# Antibody substitutions at a strand-and-loop site on a nucleoside phosphorylase

This site on the pyrimidine/purine nucleoside phosphorylase of Acinetobacter baylyi poses a problem of mixed chemistry. Its strands and loops place aromatic and aliphatic side chains beside charged groups and exposed backbone. A binder has to cover the nonpolar patches while offering partners to the polar groups it takes out of water. The binder here is an antibody Fv.

Target sequence: MSSAQFDHVTVIKKSNVYFGGLCISHTVQFEDGTKKTLGVILPTEQPLTFETHVPERMEIISGECRVKIADSTESELFRAGQSFYVPGNSLFKIETDEVLDYVCHLEG

Starting design: VH: EVQLVESGGGLVKPGGSLRLSCAASGFTFSKYKMHWVRQTPEKRLEWVATIFPNPSTTYFPDSVKGRFTISRDNAKNSLYLQMNSLRAEDTAVYYCARNPLLEPREAGFIMDVWGQGTTVTVSS VL: DIVMTQTPLSLSVTPGQPASISCKSSQRLLLYNNKYLLNWYLQKPGQSPQLLIYYASSRASGVPDRFSGSGSGTDFTLKISRVEAEDVGVYYCMQTLYDPYTFGGGTKVEIK

A model of the two together, with the target as the first chain:
Amino acid sequence: MSSAQFDHVTVIKKSNVYFGGLCISHTVQFEDGTKKTLGVILPTEQPLTFETHVPERMEIISGECRVKIADSTESELFRAGQSFYVPGNSLFKIETDEVLDYVCHLEG
Amino acid sequence: EVQLVESGGGLVKPGGSLRLSCAASGFTFSKYKMHWVRQTPEKRLEWVATIFPNPSTTYFPDSVKGRFTISRDNAKNSLYLQMNSLRAEDTAVYYCARNPLLEPREAGFIMDVWGQGTTVTVSS
Amino acid sequence: DIVMTQTPLSLSVTPGQPASISCKSSQRLLLYNNKYLLNWYLQKPGQSPQLLIYYASSRASGVPDRFSGSGSGTDFTLKISRVEAEDVGVYYCMQTLYDPYTFGGGTKVEIK
Repeated sequence: MSSAQFDHVTVIKKSNVYFGGLCISHTVQFEDGTKKTLGVILPTEQPLTFETHVPERMEIISGECRVKIADSTESELFRAGQSFYVPGNSLFKIETDEVLDYVCHLEG
Repeated sequence: EVQLVESGGGLVKPGGSLRLSCAASGFTFSKYKMHWVRQTPEKRLEWVATIFPNPSTTYFPDSVKGRFTISRDNAKNSLYLQMNSLRAEDTAVYYCARNPLLEPREAGFIMDVWGQGTTVTVSS
Repeated sequence: DIVMTQTPLSLSVTPGQPASISCKSSQRLLLYNNKYLLNWYLQKPGQSPQLLIYYASSRASGVPDRFSGSGSGTDFTLKISRVEAEDVGVYYCMQTLYDPYTFGGGTKVEIK
């Protein structure tokens, strides 16, 4: 079971705002210099596309989403407690009918 | 000098196939996202395909999905578009284009370098 | 699909005078912290398109400063402060936020 909290992290005050506020996150930085983002996605009317530079693991904390990873033609469903992996130099499309909480783990 | 040179266009009957090539020079090809964009006889521009530096990551609009495939050979600095089940509406000048390298948090399909184009005509 | 509407369809400009081209999208184009995924291209007669502006307002390398892009949300403008003979051609906007990525129908600029 992953922890419900991160301890002893630096929180970057300026938020990351995407799609006019449909997706908002904050970056946290760990003592070893690694970064993660904690965010929410509000209900979407169409899929949101995110490009990746490095591999990412998207951990769903609350809610449910449908995701197409890279060039997949099939949506996959992910709920709280589940994660999905996106390769670097790629993208994913995500949509949700409810408020979605997530953690993005930068794996590169 | 950064250059992109398309080839492989021609006349083909509906239902036929054609393979376009794009030779790249003057930059480190393997690091760049690459695109195909077409211009119809009515002069409309249409995005056709994109391939990422991770070449298993490819994208197409629904109008060509399942009929076209995009590939790259980084050792030969070459980009390809395989077009199958061609239709009259696929008639166009086809351009290959390079996406510039972006900063880590940036994204987008930007075509900063274009080839001269190769003409595909689909006609009975 | 995102519809990109350009106005006017054509524009005749006296040399040295300003020109302005509008591009309206059917949806907002904001990706991240004021980055609008809206590009402008110019296709001069007999040539391939060339990039002028990306992210709504950033000039591509080698593009003269008489070209400027602006706008936010759904409404975007390309301005040429003083039109020169070499600026004739068809101008296209393009959105790259929502798949499928789409171009406007073009605005032809001519010298009168």

All structures and binding changes here are computational predictions, and none is confirmed by measurement.

Binder residues are marked HC (heavy chain) or LC (light chain), and unmarked residues belong to the target. Numbering runs sequentially along each chain and follows no antibody scheme. Each variant is compared with the parent sequence, meaning the best design so far.

At the start, CDR-H2 lies against Asn89, Ser90 and Leu91, CDR-H3 meets Glu51 and His53, and the light chain gathers around Tyr18 and Phe19. Salt bridges join HC Lys33 to Glu51 and LC Asp99 to Lys93.

## LC p.Gln27Asn

LC Gln27, in CDR-L1, hydrogen-bonds to Gln46. Under p.Gln27Asn, predicted affinity for the target holds steady.

The shorter amide only grazes Gln46, which suggests that the original hydrogen bond contributes little. The parent sequence is unchanged.

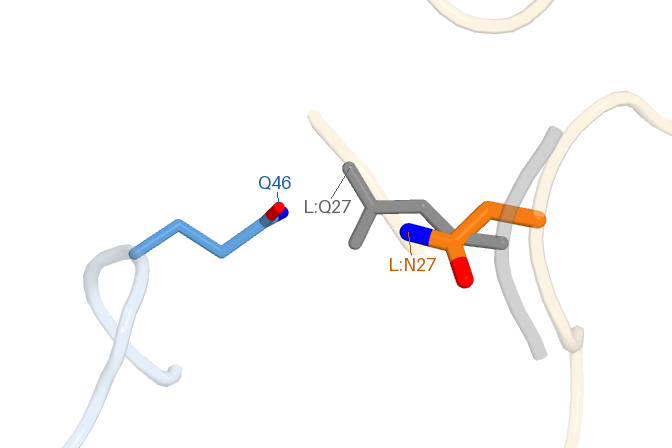
LC p.Gln27Asn beside Gln46, with the old side chain in gray, the new one in orange and the target residue in blue. Here and below, any dashes link polar atoms that lie close in one sampled model; the description keeps to bonds found in a majority of the models.

## HC p.Phe52Tyr

HC Phe52, in CDR-H2, rests against Glu51, Asn89, Ser90 and Leu91. The p.Phe52Tyr variant's computed affinity for the target decreases.

The variant cannot be placed reliably, so there are no contacts to explain the loss. The added hydroxyl may be hard to accommodate, and the parent sequence keeps phenylalanine.

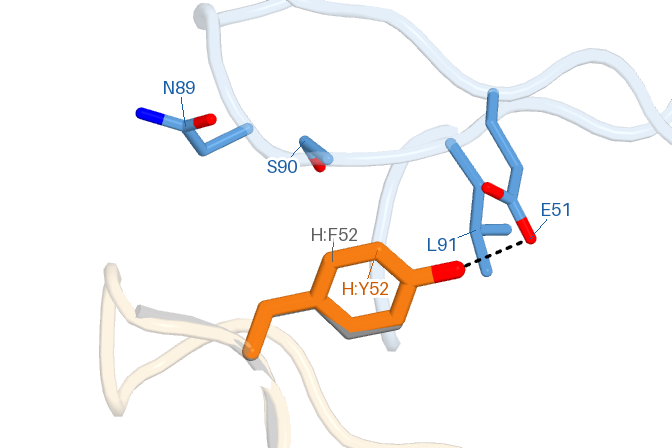
HC p.Phe52Tyr with target residues Glu51, Asn89, Ser90 and Leu91.

## HC p.Pro104His

HC Pro104, in CDR-H3, makes only glancing contact with His53. If I had to sum up the prediction for p.Pro104His in a word, it'd be neutral.

Histidine brushes His53 just as lightly, so its ring apparently finds no useful partner. The substitution is not carried forward.

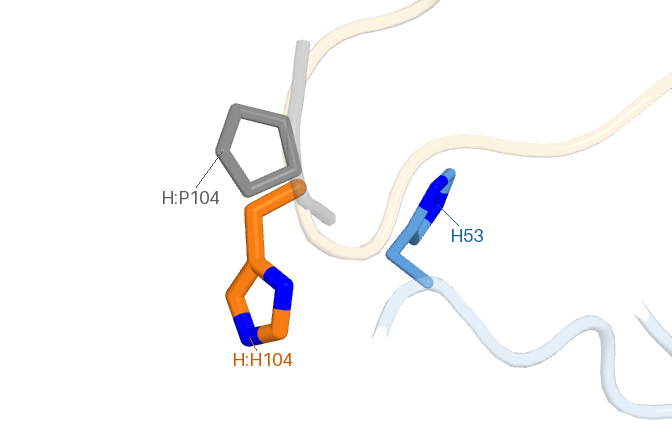
HC p.Pro104His near the target's His53.

## HC p.Glu103His

HC Glu103, in CDR-H3, hydrogen-bonds to His53 through its backbone. The change is p.Glu103His, and the predicted effect is a looser hold on the target.

No dependable bound arrangement emerges, leaving the cause open. Because the original contact uses the main chain, histidine may act indirectly by disturbing the loop. Glutamate stays.

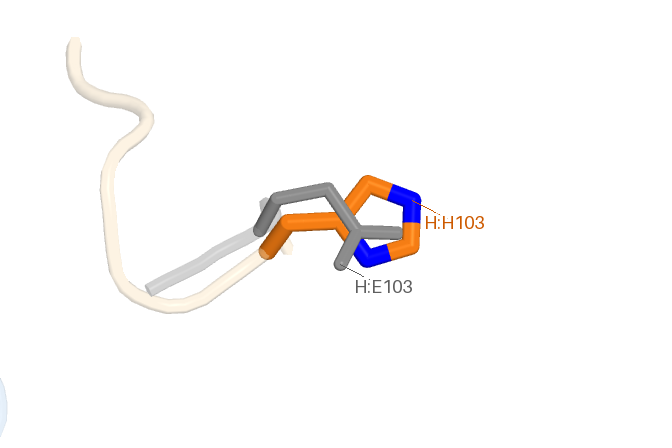
HC p.Glu103His, with no target residue near enough to be drawn.

## HC p.Thr57His

HC Thr57, in CDR-H2, touches Ala70 and Ser90 and hydrogen-bonds to the latter. The p.Thr57His substitution is modelled as binding-neutral.

Histidine lies against Pro87 and Ser90 and hydrogen-bonds to the Asn89 backbone, while HC Phe52 loses contact with Glu51 and Leu91. The gains and losses plausibly cancel, and the parent sequence stands.

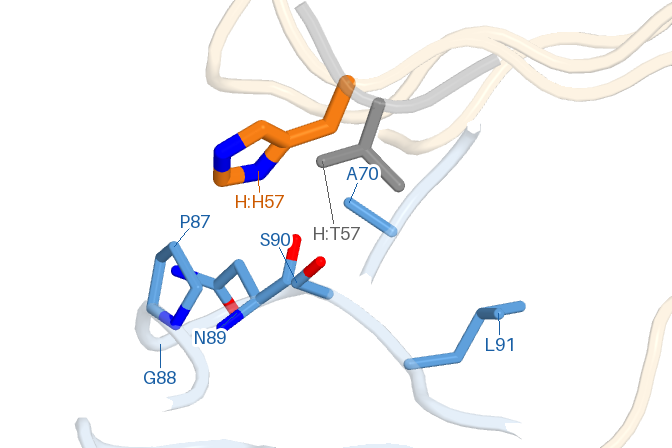
HC p.Thr57His with the target's Ala70 and the stretch from Pro87 to Leu91.

## LC p.Tyr32Leu/p.Asp99Thr

LC Tyr32, in CDR-L1, contacts Asn16 and Tyr18 and hydrogen-bonds to Asn16. LC Asp99, in CDR-L3, forms the salt bridge with Lys93. Under p.Tyr32Leu/p.Asp99Thr, expected affinity goes down.

Leucine touches Asn16, Val17 and Tyr18 but offers no side-chain hydrogen bond. Threonine hydrogen-bonds to Lys93 without balancing its charge. Losing either the aromatic side chain or the ion pair could be responsible, and this variant cannot separate them. Neither substitution is kept.

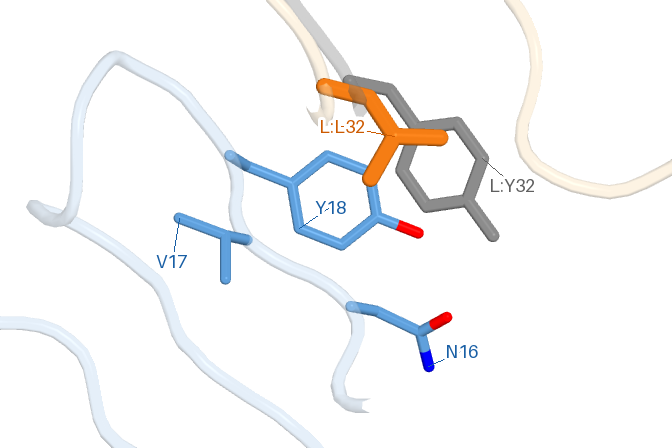
LC p.Tyr32Leu with target residues Asn16, Val17 and Tyr18.

## HC p.Phe52Gln

A flexible amide replaces the HC Phe52 ring that covers Glu51, Asn89, Ser90 and Leu91. The p.Phe52Gln variant's predicted affinity decreases.

Its placement is too uncertain for contacts to be read. Glutamine is probably a poor stand-in for a flat, nonpolar surface, and it is not adopted.

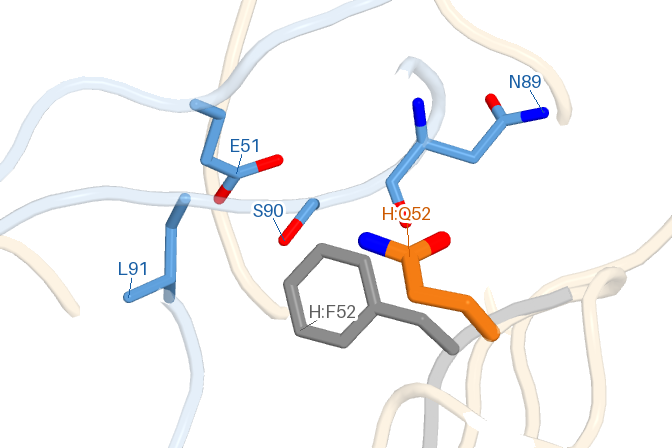
HC p.Phe52Gln among the target's Glu51, Asn89, Ser90 and Leu91.

## LC p.Leu31Gln

LC Leu31, in CDR-L1, leans on Phe19, and their backbones are hydrogen-bonded. In a word, the prediction for p.Leu31Gln is better, and by a large margin.

Glutamine keeps the backbone pairing with Phe19 and extends it to Gly20. Neighbouring LC Leu30 now settles against Phe19 and Gly20, although LC Tyr32 loses its hydrogen bond to Asn16. Since the new bond uses the main chain, the benefit likely comes from a better-seated loop more than from the amide itself. This variant becomes the parent sequence.

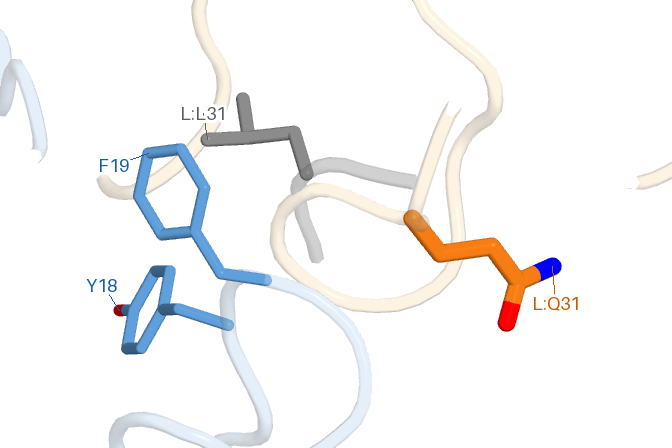
LC p.Leu31Gln beside target residues Tyr18 and Phe19.

## HC p.Phe52Asp

In the new parent sequence, HC Phe52 contacts Asn89, Ser90 and Leu91. The change is p.Phe52Asp, and the computed effect is a far looser hold.

Aspartate reaches only Asn89, and the salt bridge between HC Lys33 and Glu51 disappears. A small carboxylate gives up the ring's coverage and may also upset the charge balance near Glu51. It is set aside.

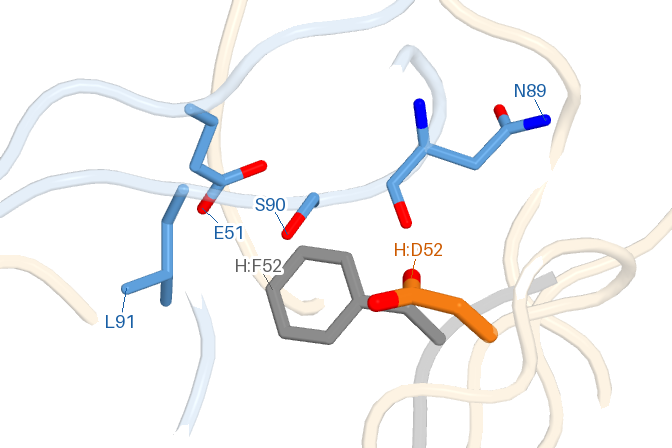
HC p.Phe52Asp with target residues Glu51, Asn89, Ser90 and Leu91.

## LC p.Asn33Trp

LC Asn33, in CDR-L1, pairs backbone to backbone with Val17 and touches Tyr18. The p.Asn33Trp substitution is predicted to be binding-neutral.

Tryptophan preserves these interactions and adds packing and a hydrogen bond with Asn16, while LC Leu30 leaves Gly20. The cost of fitting a rigid indole may offset its extra contacts. The parent sequence is unchanged.

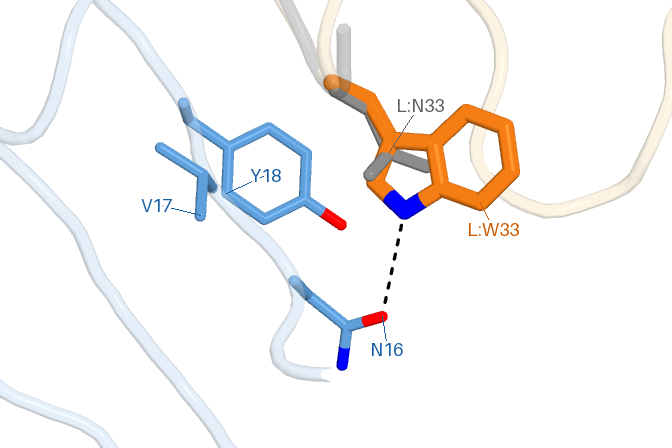
LC p.Asn33Trp alongside the target's Asn16, Val17 and Tyr18.

## HC p.Phe52Tyr in the LC Gln31 background

Tyrosine again replaces HC Phe52, which here lies on Asn89, Ser90 and Leu91. Under p.Phe52Tyr, modelled affinity goes down sharply.

Tyrosine keeps those contacts and also reaches Glu51, so its own contacts do not explain the drop. Elsewhere, HC Tyr59 loses Leu91 and LC Leu30 loses Phe19 and Gly20. Making room for the hydroxyl may shift the wider interface. Phenylalanine stays.

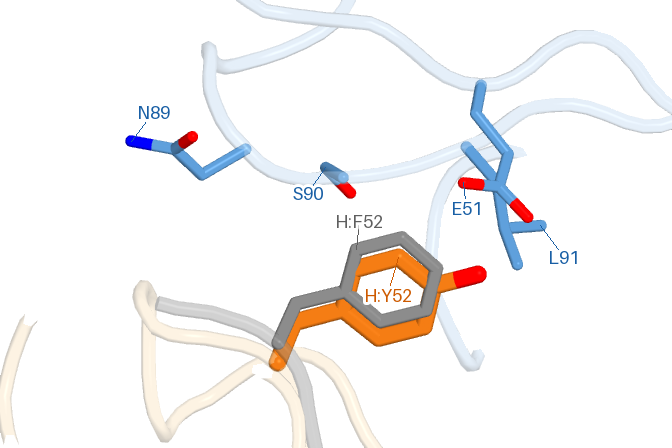
HC p.Phe52Tyr amid the target's Glu51, Asn89, Ser90 and Leu91.

## HC p.Glu103Gly

HC Glu103 has no persistent target contact in the current parent sequence. The p.Glu103Gly variant's predicted affinity is maintained.

Glycine makes no lasting contact either. The carboxylate appears dispensable, so the earlier loss may reflect histidine itself, although that comparison involves a different parent. The substitution is not carried forward.

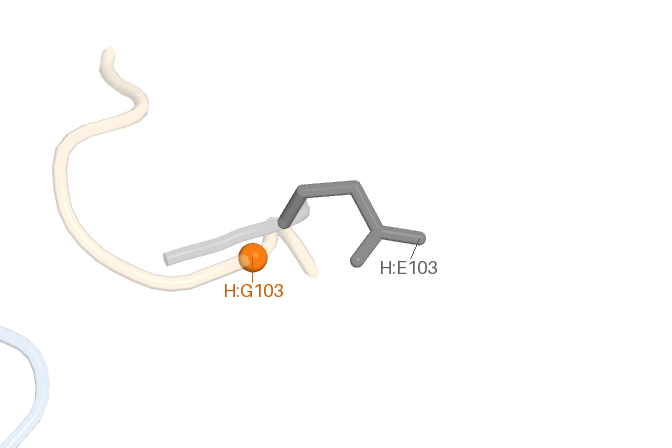
HC p.Glu103Gly, with no target residue within drawing distance.

## LC p.Asn33Met

Methionine replaces LC Asn33, which contacts Tyr18 and hydrogen-bonds to the Val17 backbone. If I had to sum up the computed result for p.Asn33Met in a word, it'd be better.

Methionine retains the backbone pairing and lies across Asn16 and Tyr18. Elsewhere, HC Arg105 gains a hydrogen bond to Thr27. A flexible nonpolar chain may follow this strand's surface more easily than tryptophan does, while covering more of it than asparagine. This variant becomes the parent sequence.

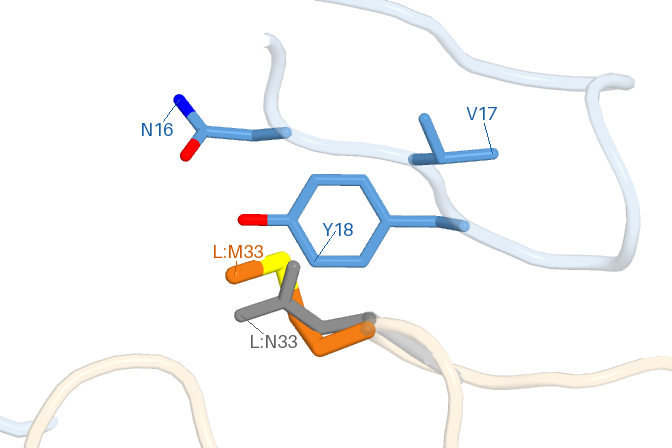
LC p.Asn33Met with target residues Asn16, Val17 and Tyr18.

## HC p.Tyr59Leu

HC Tyr59, in CDR-H2, sits against Leu91 and Lys93 and hydrogen-bonds to the lysine. The change is p.Tyr59Leu, and the predicted effect is a tighter hold.

Leucine touches only Leu91, and HC Phe52 regains contact with Glu51. The tyrosine switches partners across earlier variants, which hints that its hydrogen bond is worth little. A smaller nonpolar residue may fit beside Leu91 with no hydroxyl to strip of water. The substitution joins the parent sequence.

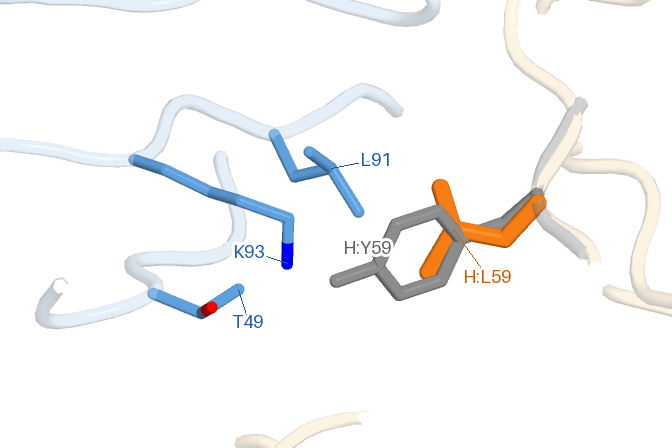
HC p.Tyr59Leu near the target's Thr49, Leu91 and Lys93.

## HC p.Gly108His

HC Gly108, in CDR-H3, hydrogen-bonds to Glu51 through its backbone. The p.Gly108His substitution is a large loss for predicted binding.

Histidine presses against Glu51, but the hydrogen bond is gone. So is the backbone bond from HC Glu103 to His53, which this parent sequence has regained. Glycine probably permits a close approach or a backbone conformation that a bulky side chain prevents, and it is retained.

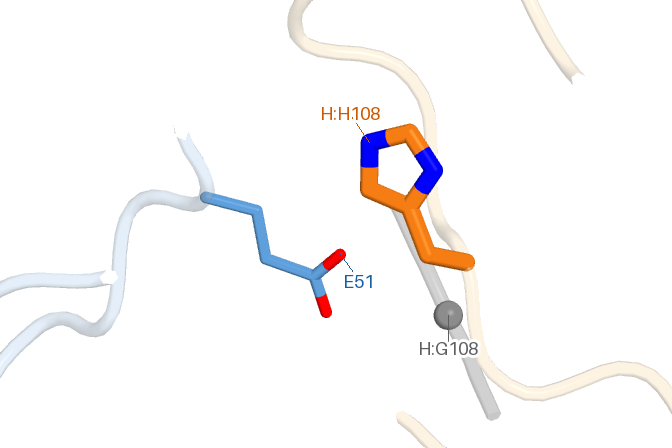
HC p.Gly108His beside the target's Glu51.

## HC p.Ser56Gly/p.Arg105Gly

HC Ser56, in CDR-H2, skims Asp71. HC Arg105, in CDR-H3, contacts Asn16 and hydrogen-bonds to Thr27. Under p.Ser56Gly/p.Arg105Gly, predicted affinity goes up slightly.

HC Gly56 only brushes Asp71, and HC Gly105 scarcely reaches His53. However, HC Thr57 now rests on Asp71, and HC Thr58 hydrogen-bonds to it through both backbone and side chain. In exchange, HC Phe52 loses Glu51, HC Asn54 loses Asn89 and HC Leu59 loses Leu91. Added backbone freedom may let the loops resettle, but neither substitution can be credited alone. Both are kept.

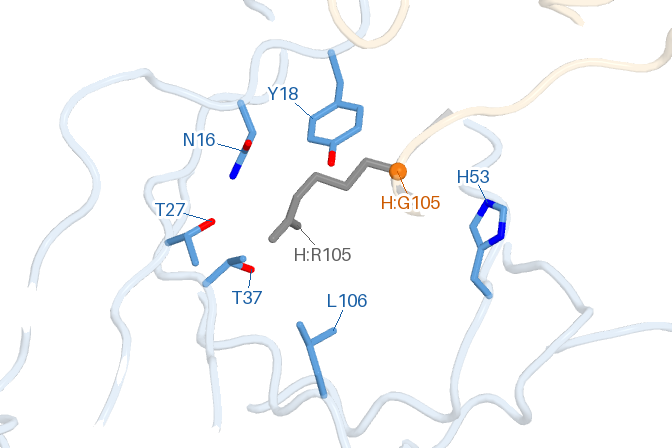
HC p.Arg105Gly with target residues including Asn16, Tyr18, Thr27 and His53.

## The resulting design

The best design overall combines HC p.Ser56Gly/p.Tyr59Leu/p.Arg105Gly with LC p.Leu31Gln/p.Asn33Met. It is predicted to bind far better than the starting design, and its interface is modelled with confidence.

Final sequence: VH: EVQLVESGGGLVKPGGSLRLSCAASGFTFSKYKMHWVRQTPEKRLEWVATIFPNPGTTLFPDSVKGRFTISRDNAKNSLYLQMNSLRAEDTAVYYCARNPLLEPGEAGFIMDVWGQGTTVTVSS VL: DIVMTQTPLSLSVTPGQPASISCKSSQRLLQYMNKYLLNWYLQKPGQSPQLLIYYASSRASGVPDRFSGSGSGTDFTLKISRVEAEDVGVYYCMQTLYDPYTFGGGTKVEIK

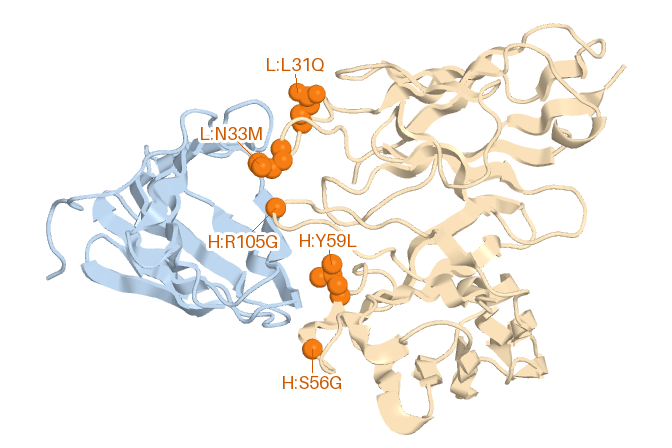
The whole final complex, with the target in pale blue, the binder in pale orange and the side chains that differ from the start as orange spheres.

## What this target wants from a binder

Along Asn16 to Gly20, the predictions favor a CDR-L1 that pairs with the target's backbone and covers its aromatic side chains. Glutamine at LC position 31 gives the largest predicted gain, and a flexible, nonpolar methionine at LC position 33 adds to it where tryptophan does not. LC Leu30, LC Tyr32, LC Leu97 and LC Tyr98 surround Phe19, while LC Asp99 pairs with Lys93.

On the heavy chain, the predictions favor phenylalanine at position 52 against Asn89, Ser90 and Leu91, and leucine over tyrosine at position 59. Glu51 is met by the charge of HC Lys33 and the backbone of HC Gly108, and Asp71 by HC Thr57 and HC Thr58. Glycines at HC positions 56 and 105 are slightly favored as a pair.

The predictions argue against tyrosine, glutamine or aspartate at HC position 52, against histidine at HC position 103 or 108, and against giving up LC Tyr32 and LC Asp99 together. Overall, they favor close backbone pairing and well-fitted nonpolar side chains over bulk that merely adds contacts.